The target is a DUF4065 domain-containing protein from Sphaerotilaceae, or possibly one domain of it: MPYSPAIVANAVLYRAKQHGLYVSHLKLQKLMFFTHAWRLALHNRAAVEERPEAWEYGPIFSTLYHRLKGSGHEQLRDYIATVQPQTNAYAELMPSPGDAGFWRILDQVVDRYGPLNALQLCTMSHQPGGAWDQARKLKQATIPDETIRSCFREMLK

The starting design is an 89-residue minibinder: MLTAEEVIEKLKKKGFEAYYNKHNDTVTIFYFLDPKIKDPNSENAIVFLWYDLKTGEYILVPGSEKLIDEKTKKLLDELIKEYKVKILK

The two are predicted to dock like this:
């Protein structure tokens, strides 16, 4: 089962904190996109339950964007809370610890992309012929999972 | 196989800013957008090149050449002539 954007974001923030990495909102969005993309390419499963939108500065999970848009370029320090409907309590949710496939993908993404800043990750997401580029040229609001899977599987060849 | 210290020393002699990354066992090469702020863990730091200590290979971050200055591009071009460089996927 894919996770909400907030849950995947918390996993990224958790691993980034363990590595001492600086993570701004835009960098978080890109690391989530690469986690989603490689999960699709390697495991044929979505990591995030919503499709990213093809914005000028790369793929964005828009529901999370609107929750975090006041953060600017600063490091994100807090996990993202979800309001539980029955109690109105806030909880900082994580993917299941037993979802080894998800965590393996995230660990690879953090190792590979974590050292890069938001501008560099944005540039990589703009690769000509890639998933974002195709959606932009076709004027699609969202980037289909199959487009993402196909483009990232092609990078394995 | 070279040690991290040997690779860092060689790269610094060539004029690069190089640091060991213990989490993926690489020597990471940075370009600082503002040269007065040499913080590798910031938005000011561009990681354009890695040395993978396990494989002995240099790995170039695609598109990074657009973000570094002409002096650093020249250093990178000289390194590419000397060593095989792979592209980060």
């Amino acid at each position: 089962m894919p996770y909400s954007p907030a849950i995947v974001a918390n996993a990224v923030l958790y691993r980034a904190k363990q590595h001492g990495l600086y993570v701004s909102h835009l960098k978080l969005q890109k690391l989530m996109f690469f986690t989603h993309a490689w999960r699709l390419a390697l495991h044929n499963r979505a990591a995030v339950e919503e499709r990213p939108e093809a914005w000028e500065y790369g793929p964005i999970f828009s529901t999370l964007y609107h929750r975090l848009k006041g953060s600017g370029h600063e490091q994100l320090r807090d996990y993202i809370a979800t309001v539980q409907p029955q109690t109105n309590a806030y909880a900082e949710l994580m993917p299941s610890p037993g979802d080894a496939g998800f965590w393996r993908i995230l660990d690879q993404v953090v190792d590979r992309y974590g050292p890069l800043n938001a501008l560099q990750l944005c540039t990589m997401s703009h690769q000509p012929g890639g998933a974002w580029d195709q959606a932009r040229k076709l004027k699609q609001a969202t980037i289909p999972d199959e487009t993402i899977r196909s483009c990232f599987r092609e990078m394995l060849k | 196989m070279l040690t991290a210290e040997e690779v860092i020393e060689k790269l610094k002699k060539k004029g690069f800013e190089a640091y060991y990354n213990k989490h993926n066992d690489t020597v990471t090469i940075f370009y600082f957008l503002d040269p007065k702020i040499k913080d590798p863990n910031s938005e000011n730091a561009i990681v354009f090149l890695w040395y993978d200590l396990k494989t002995g290979e240099y790995i170039l971050v695609p598109g990074s050449e657009k973000l570094i200055d002409e002096k650093t591009k020249k250093l990178l071009d000289e390194l590419i002539k000397e060593y095989k460089v792979k592209i980060l996927k």

The site centres on the target's P115–N117 loop and the following helix, which carries L119, Q120 and M124. It also takes in target H19–Y22, D111–Y113 and M155. All structures and binding outcomes here are computed, and none has been tested by experiment. Each step edits the working design, the best so far, and is judged against it.

Step 1. Binder E43 lies against target Y22 and hydrogen-bonds with N117 and A118, binder P62 rests on target M124, and binder S64 grazes target Q120. Do E43S, P62T and S64Y together compromise binding?

Prediction: Yes, severely. No reliable bound arrangement emerges, so contacts cannot show which edit is responsible. The working design stays as it is.

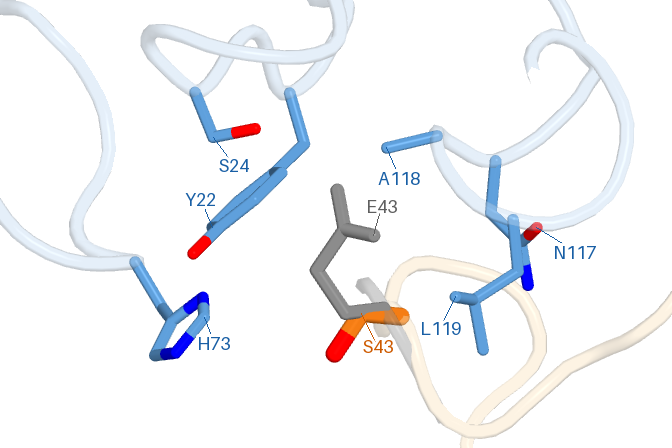
Binder edit E43S near target Y22, N117 and A118, with the old side chain in gray, the new one in orange and target residues in blue. Here and below, any dashes link polar atoms that lie close in one sampled model; the text counts only contacts that most of the models share.

Step 2. Binder N41 hydrogen-bonds to the backbone of target G20 and Y22 and touches L21 and Y22, while I46, on the binder's third strand, meets target Q120. Does N41R with I46L weaken or strengthen the association?

Prediction: It weakens it greatly, leaving no dependable model of the complex. Arginine may be too long for asparagine's backbone bonds, though its effect is not isolated.

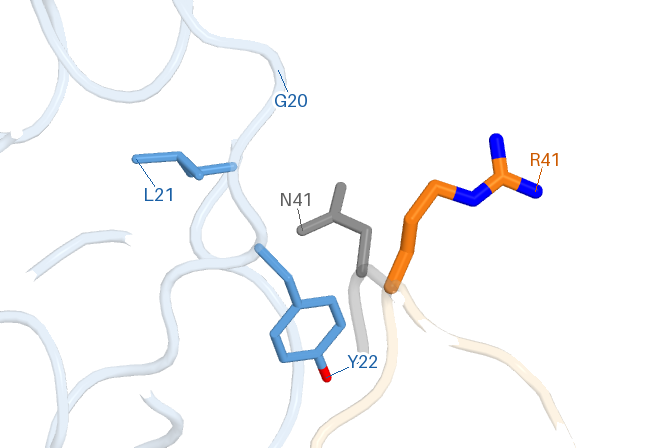
Binder edit N41R beside target G20, L21 and Y22.

Step 3. Binder I46 touches target Q120, and L88, in the binder's tail, sits against target R112 and M124. Is I46T with L88Q worth pursuing for binding?

Prediction: No, it is expected to bind far worse, and its placement is uncertain. Both edits replace hydrocarbon with polar groups, which may be costly to bury.

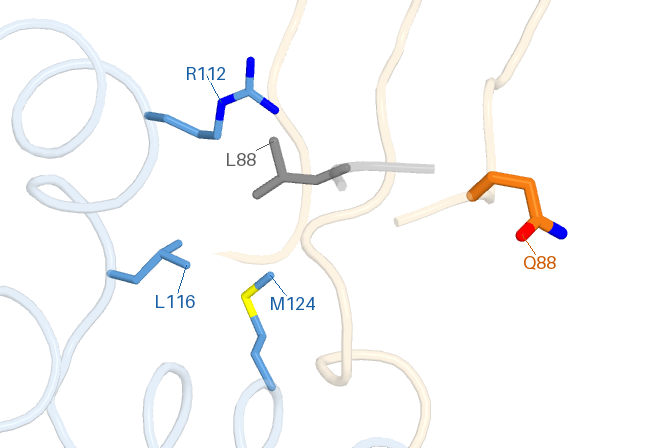
Binder edit L88Q, overlaid on the earlier design's pose, with target R112, L116 and M124.

Step 4. Binder loop residue V61 contacts target L116, and binder L88 contacts target R112 and M124. With V61I and L88K, does the variant retain, exceed or fall short of the working design's binding?

Prediction: It falls far short, with no trustworthy complex to inspect. Lysine could be repelled by target R112, or the larger isoleucine could crowd target L116.

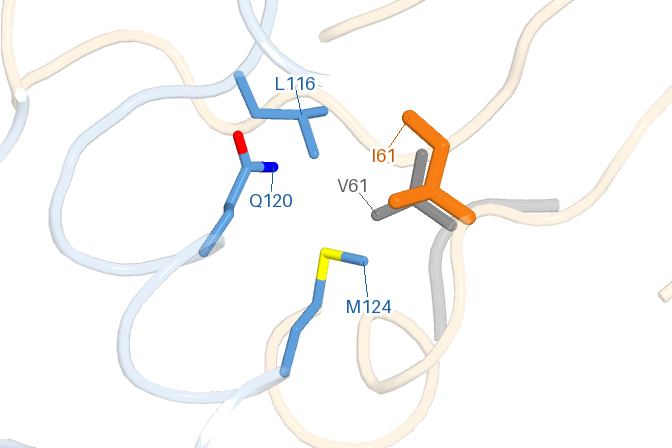
Binder edit V61I with target L116, Q120 and M124.

Step 5. I46M alone replaces the binder strand residue that rests on target Q120. Is binding diminished?

Prediction: Yes, diminished. Binder M46 still meets target Q120, and binder H23 gains a hydrogen bond to target H19, so the contacts do not explain the loss. Perhaps isoleucine's branched hydrocarbon steadies the strand better than flexible methionine. I46 stays.

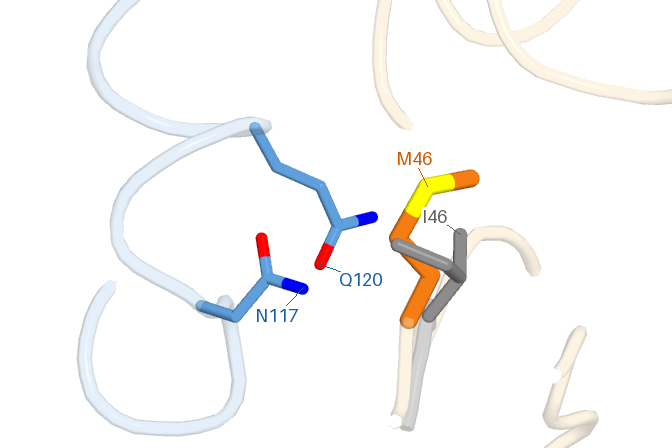
Binder edit I46M beside target N117 and Q120.

Step 6. N21, on the binder's first strand, only brushes target P115, while binder loop residue N24 hydrogen-bonds to the backbone of target D111. Is N21H with N24Y a gain or a loss for binding?

Prediction: Seemingly a large loss, as the variant cannot be placed reliably. Tyrosine probably cannot reproduce asparagine's short-range bond, but histidine may also contribute.

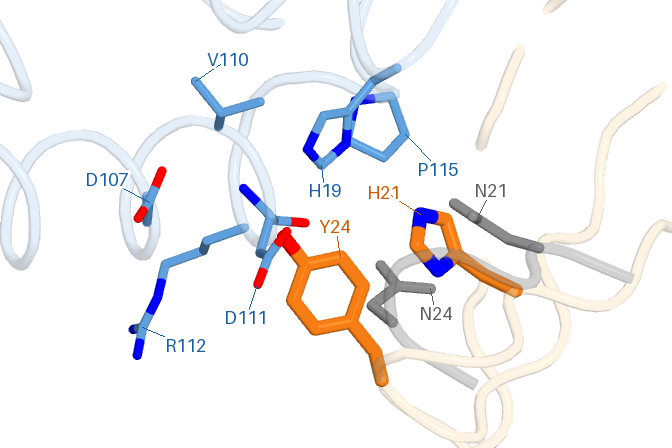
Binder edits N24Y and N21H, overlaid on the earlier design's pose, near target H19, D111 and P115.

Step 7. Binder L67 sits in a loop and leans on L119 of the target helix. Does L67F compromise binding?

Prediction: It doesn't; it strengthens the modelled binding. Binder F67 covers target Q120 as well as L119. Neighbouring binder K66 now touches and hydrogen-bonds to target T123, and binder H23 bonds to the backbone of target H19. The broad ring probably fits more of the helix surface and may settle its own loop. L67F enters the working design.

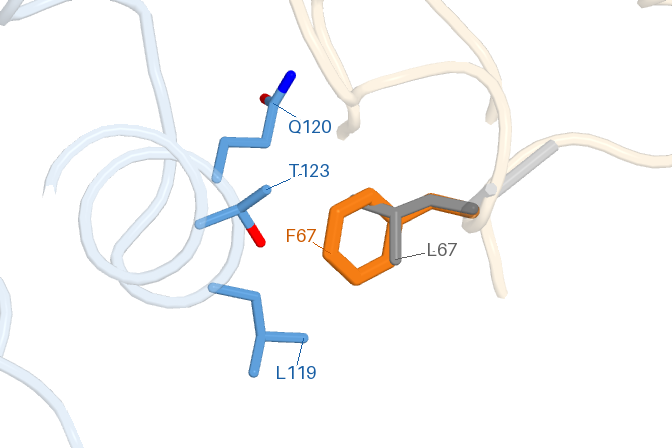
Binder edit L67F with target L119, Q120 and T123.

Step 8. Binder E43 touches target Y22, bonds through its own backbone to target N117 and bonds to the backbone of target A118. Binder I46 meets target Q120. Does E43T with I46Y weaken or strengthen the association?

Prediction: It weakens it sharply, and no credible bound structure results. Threonine may be too short to reach target A118, and tyrosine too bulky beside target Q120.

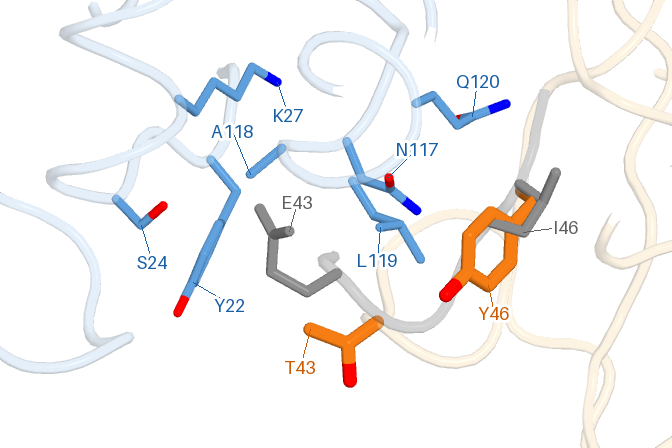
Binder edits E43T and I46Y near target Y22, N117, A118 and Q120.

Step 9. Binder E43 links target Y22 with N117 and A118, while binder L88 spans target R112 and M124. Is E43Y with L88V worth pursuing for binding?

Prediction: No, computed binding is much worse, and the binder's position is unresolved. A ring may not fit where glutamate does, and valine lacks leucine's reach; either could matter.

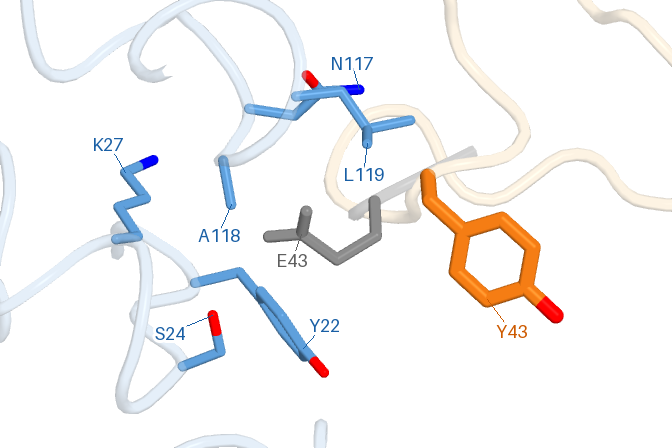
Binder edit E43Y, overlaid on the earlier design's pose, with target Y22, N117 and A118.

Step 10. W50, on the binder's third strand, skims target R112 and L116. The binder's terminal K89 touches target M155, bonds to that residue's backbone, and uses its own backbone to bond to target Y113. With W50F and K89F, does the variant retain, exceed or fall short of the working design's binding?

Prediction: It exceeds it. Binder F50 settles against target P115 and L116. Binder F89 keeps the bond to target Y113, gives up the one to M155 and lies against W38, M155 and L156. Elsewhere, binder H23 loses its bond to the backbone of target H19. Better nonpolar contact plausibly outweighs the lost bonds, though neither edit can be credited alone. Both are carried forward.

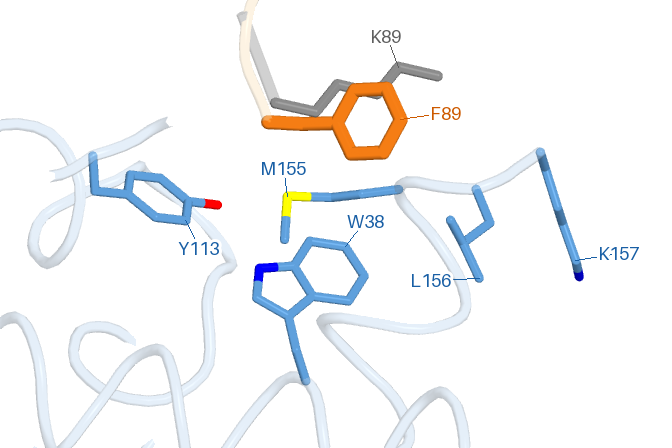
Binder edit K89F with target W38, Y113, M155 and L156.

Step 11. E43L replaces the binder glutamate that engages target Y22, N117 and A118, and L88K replaces the binder leucine on target R112 and M124. Is binding diminished?

Prediction: Yes, greatly. Binder L43 touches target N117 and still bonds to it, but loses Y22 and A118. Binder N41 loses target L21 and its bonds to the G20 and Y22 backbone. Binder K88 turns to bond with the backbone of target L156 and K157, while binder F89 gains contact with target R112, Y113 and M124. The rearranged tail apparently cannot make up for the contacts lost. Neither edit is kept.

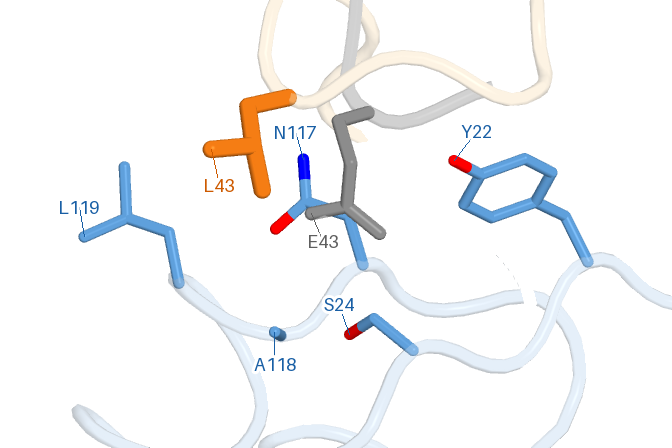
Binder edit E43L near target Y22, N117 and A118.

Step 12. Binder loop residue H23 touches target H19. Binder strand residue V47 rests on target P115 and L116, its backbone bonded to Q120. Binder F89 meets target W38, M155 and L156, its backbone bonded to Y113. Are H23L, V47T and F89L together a gain or a loss for binding?

Prediction: Seemingly a gain. Binder L23 nestles among target H19, L21, V110, D111 and P115. Binder T47 keeps valine's contacts and adds a hydrogen bond to the backbone of target P115. Binder L89 loses target L156 but retains the rest. Leucine at 23 probably suits a largely nonpolar patch, while threonine offers a hydroxyl within valine's shape. Their separate effects are unresolved, and all three edits join the working design.

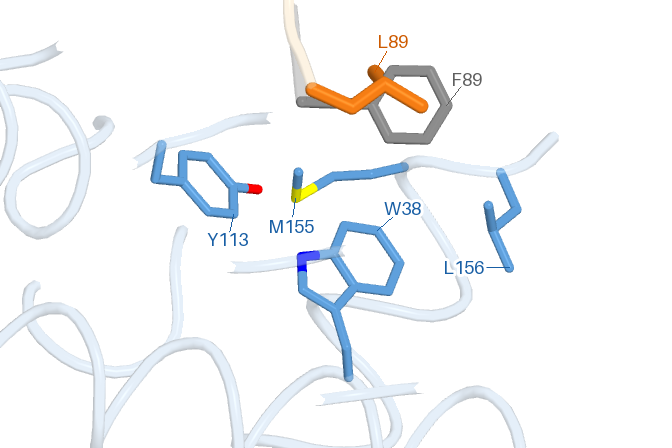
Binder edit F89L with target W38, Y113, M155 and L156.

Step 13. Binder E43 reaches the backbone of target A118 as well as Y22 and N117, and binder L88 touches target R112 and M124. Does E43Q with L88I compromise binding?

Prediction: Yes, badly. Binder Q43 keeps target Y22 and N117 but loses the A118 bond, and binder I88 keeps target R112 but loses M124. Glutamate's negative charge may suit the exposed backbone NH groups where the target helix begins, and isoleucine may branch too early to fit as leucine does. Both edits are dropped.

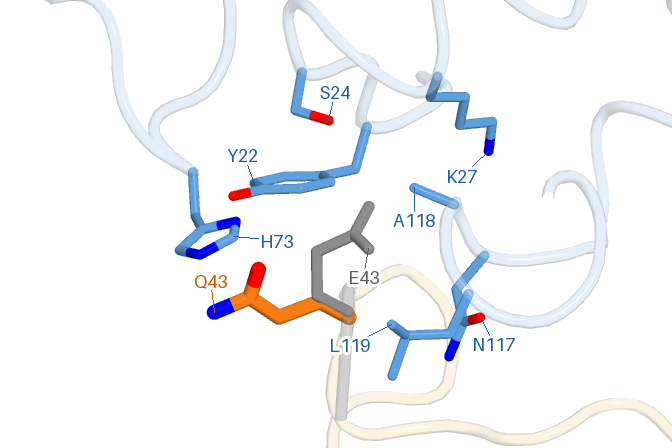
Binder edit E43Q near target Y22, K27, N117 and A118.

Step 14. Binder loop residue S42 has only glancing contact with target Y22 and N117. Binder T47 sits on target P115 and L116 and bonds with the P115 backbone and Q120. Does S42Y with T47V weaken or strengthen the association?

Prediction: It weakens it. Binder Y42 rests on target Y22, but binder N41 loses target L21 and its bonds to the G20 and Y22 backbone. Binder V47 keeps threonine's contacts except the bond to target P115. The tyrosine may displace its loop, and the missing hydroxyl may add to the cost. S42 and T47 stay.

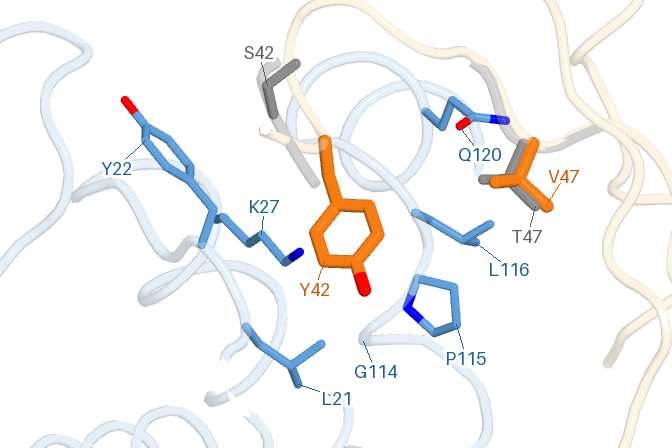
Binder edits T47V and S42Y with target L21, Y22, P115, L116 and Q120.

Step 15. Binder L88 covers target R112 and M124, while binder L89 touches target W38 and M155 and bonds to Y113. Is L88A with L89Q worth pursuing for binding?

Prediction: No, it is expected to bind far worse. Binder A88 makes no lasting contact. Binder Q89 keeps target Y113 and M155 and adds bonds to R112 and the M155 backbone, but leaves W38. Binder N24 and T47 also stop lying snugly against target D111 and P115, respectively. Extra hydrogen bonds seem a poor substitute for the tail's nonpolar bulk.

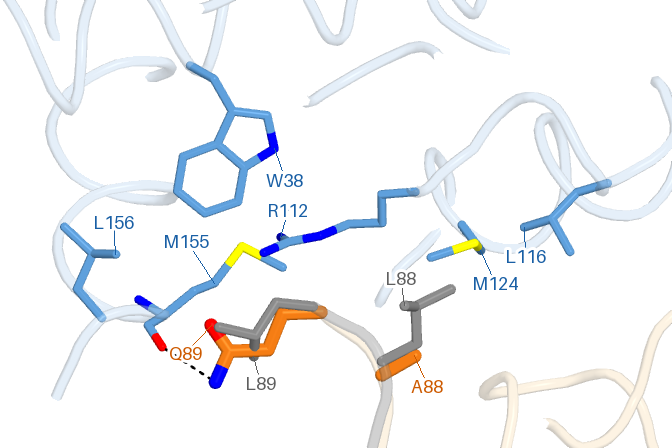
Binder edits L89Q and L88A with target W38, R112, M124 and M155.

Step 16. Binder I46 meets target Q120, and binder loop residue P62 meets target M124. With I46L and P62G, does the variant retain, exceed or fall short of the working design's binding?

Prediction: It falls far short, without a reliable bound arrangement. Glycine removes proline's ring and may loosen the loop, while leucine may fit the strand less well. Neither edit is kept.

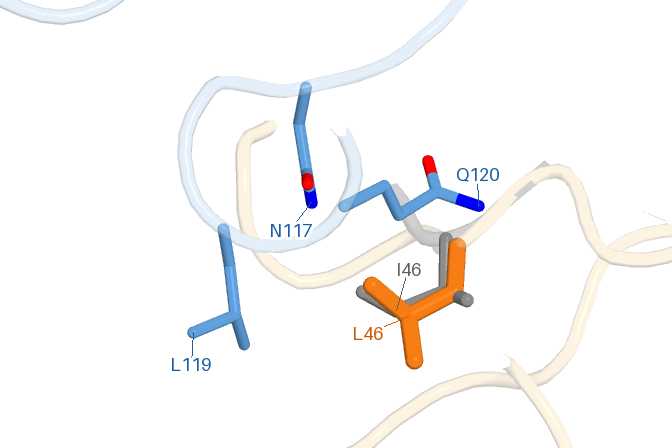
Binder edit I46L beside target N117, L119 and Q120.

The best design overall comes from step 12 and is predicted to bind far better than the start, with a confidently modelled interface. It carries H23L, V47T, W50F, L67F and K89L: MLTAEEVIEKLKKKGFEAYYNKLNDTVTIFYFLDPKIKDPNSENAITFLFYDLKTGEYILVPGSEKFIDEKTKKLLDELIKEYKVKILL

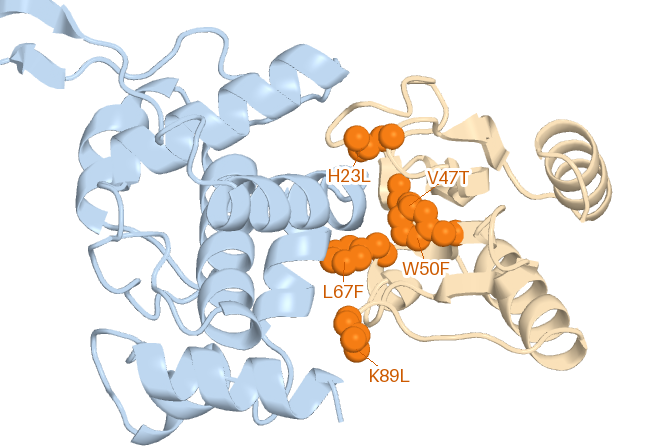
The final complex, with the target in pale blue, the binder in pale orange and side chains that differ from the start as orange spheres.

The predictions favor a binder strand laid along target P115–Q120, with the backbone of binder A45 and T47 bonded to target N117 and Q120. On that strand they favor isoleucine at 46 and, as parts of combined edits, a small hydroxyl-bearing threonine at 47 and phenylalanine at 50.

Around the strand, they favor nonpolar side chains. The clearest case is binder F67 over target L119 and Q120, the only gain isolated by a single edit. Binder L23 occupies the patch near target L21 and V110, binder V61 and P62 cover target L116 and M124, and binder L88 spans target R112 and M124. Leucine or phenylalanine at binder position 89 reaches target W38 and M155.

Where the target exposes backbone, the predictions favor keeping the binder's polar partners: N24 for target D111, N41 for target G20 and Y22, and E43 for target A118. They disfavor methionine at binder position 46. They also argue against replacing binder E43, L88 or P62, adding bulk at 24, 41 or 42, and trading the tail's leucines for small or polar residues, although these cautions rest on edits made in combination.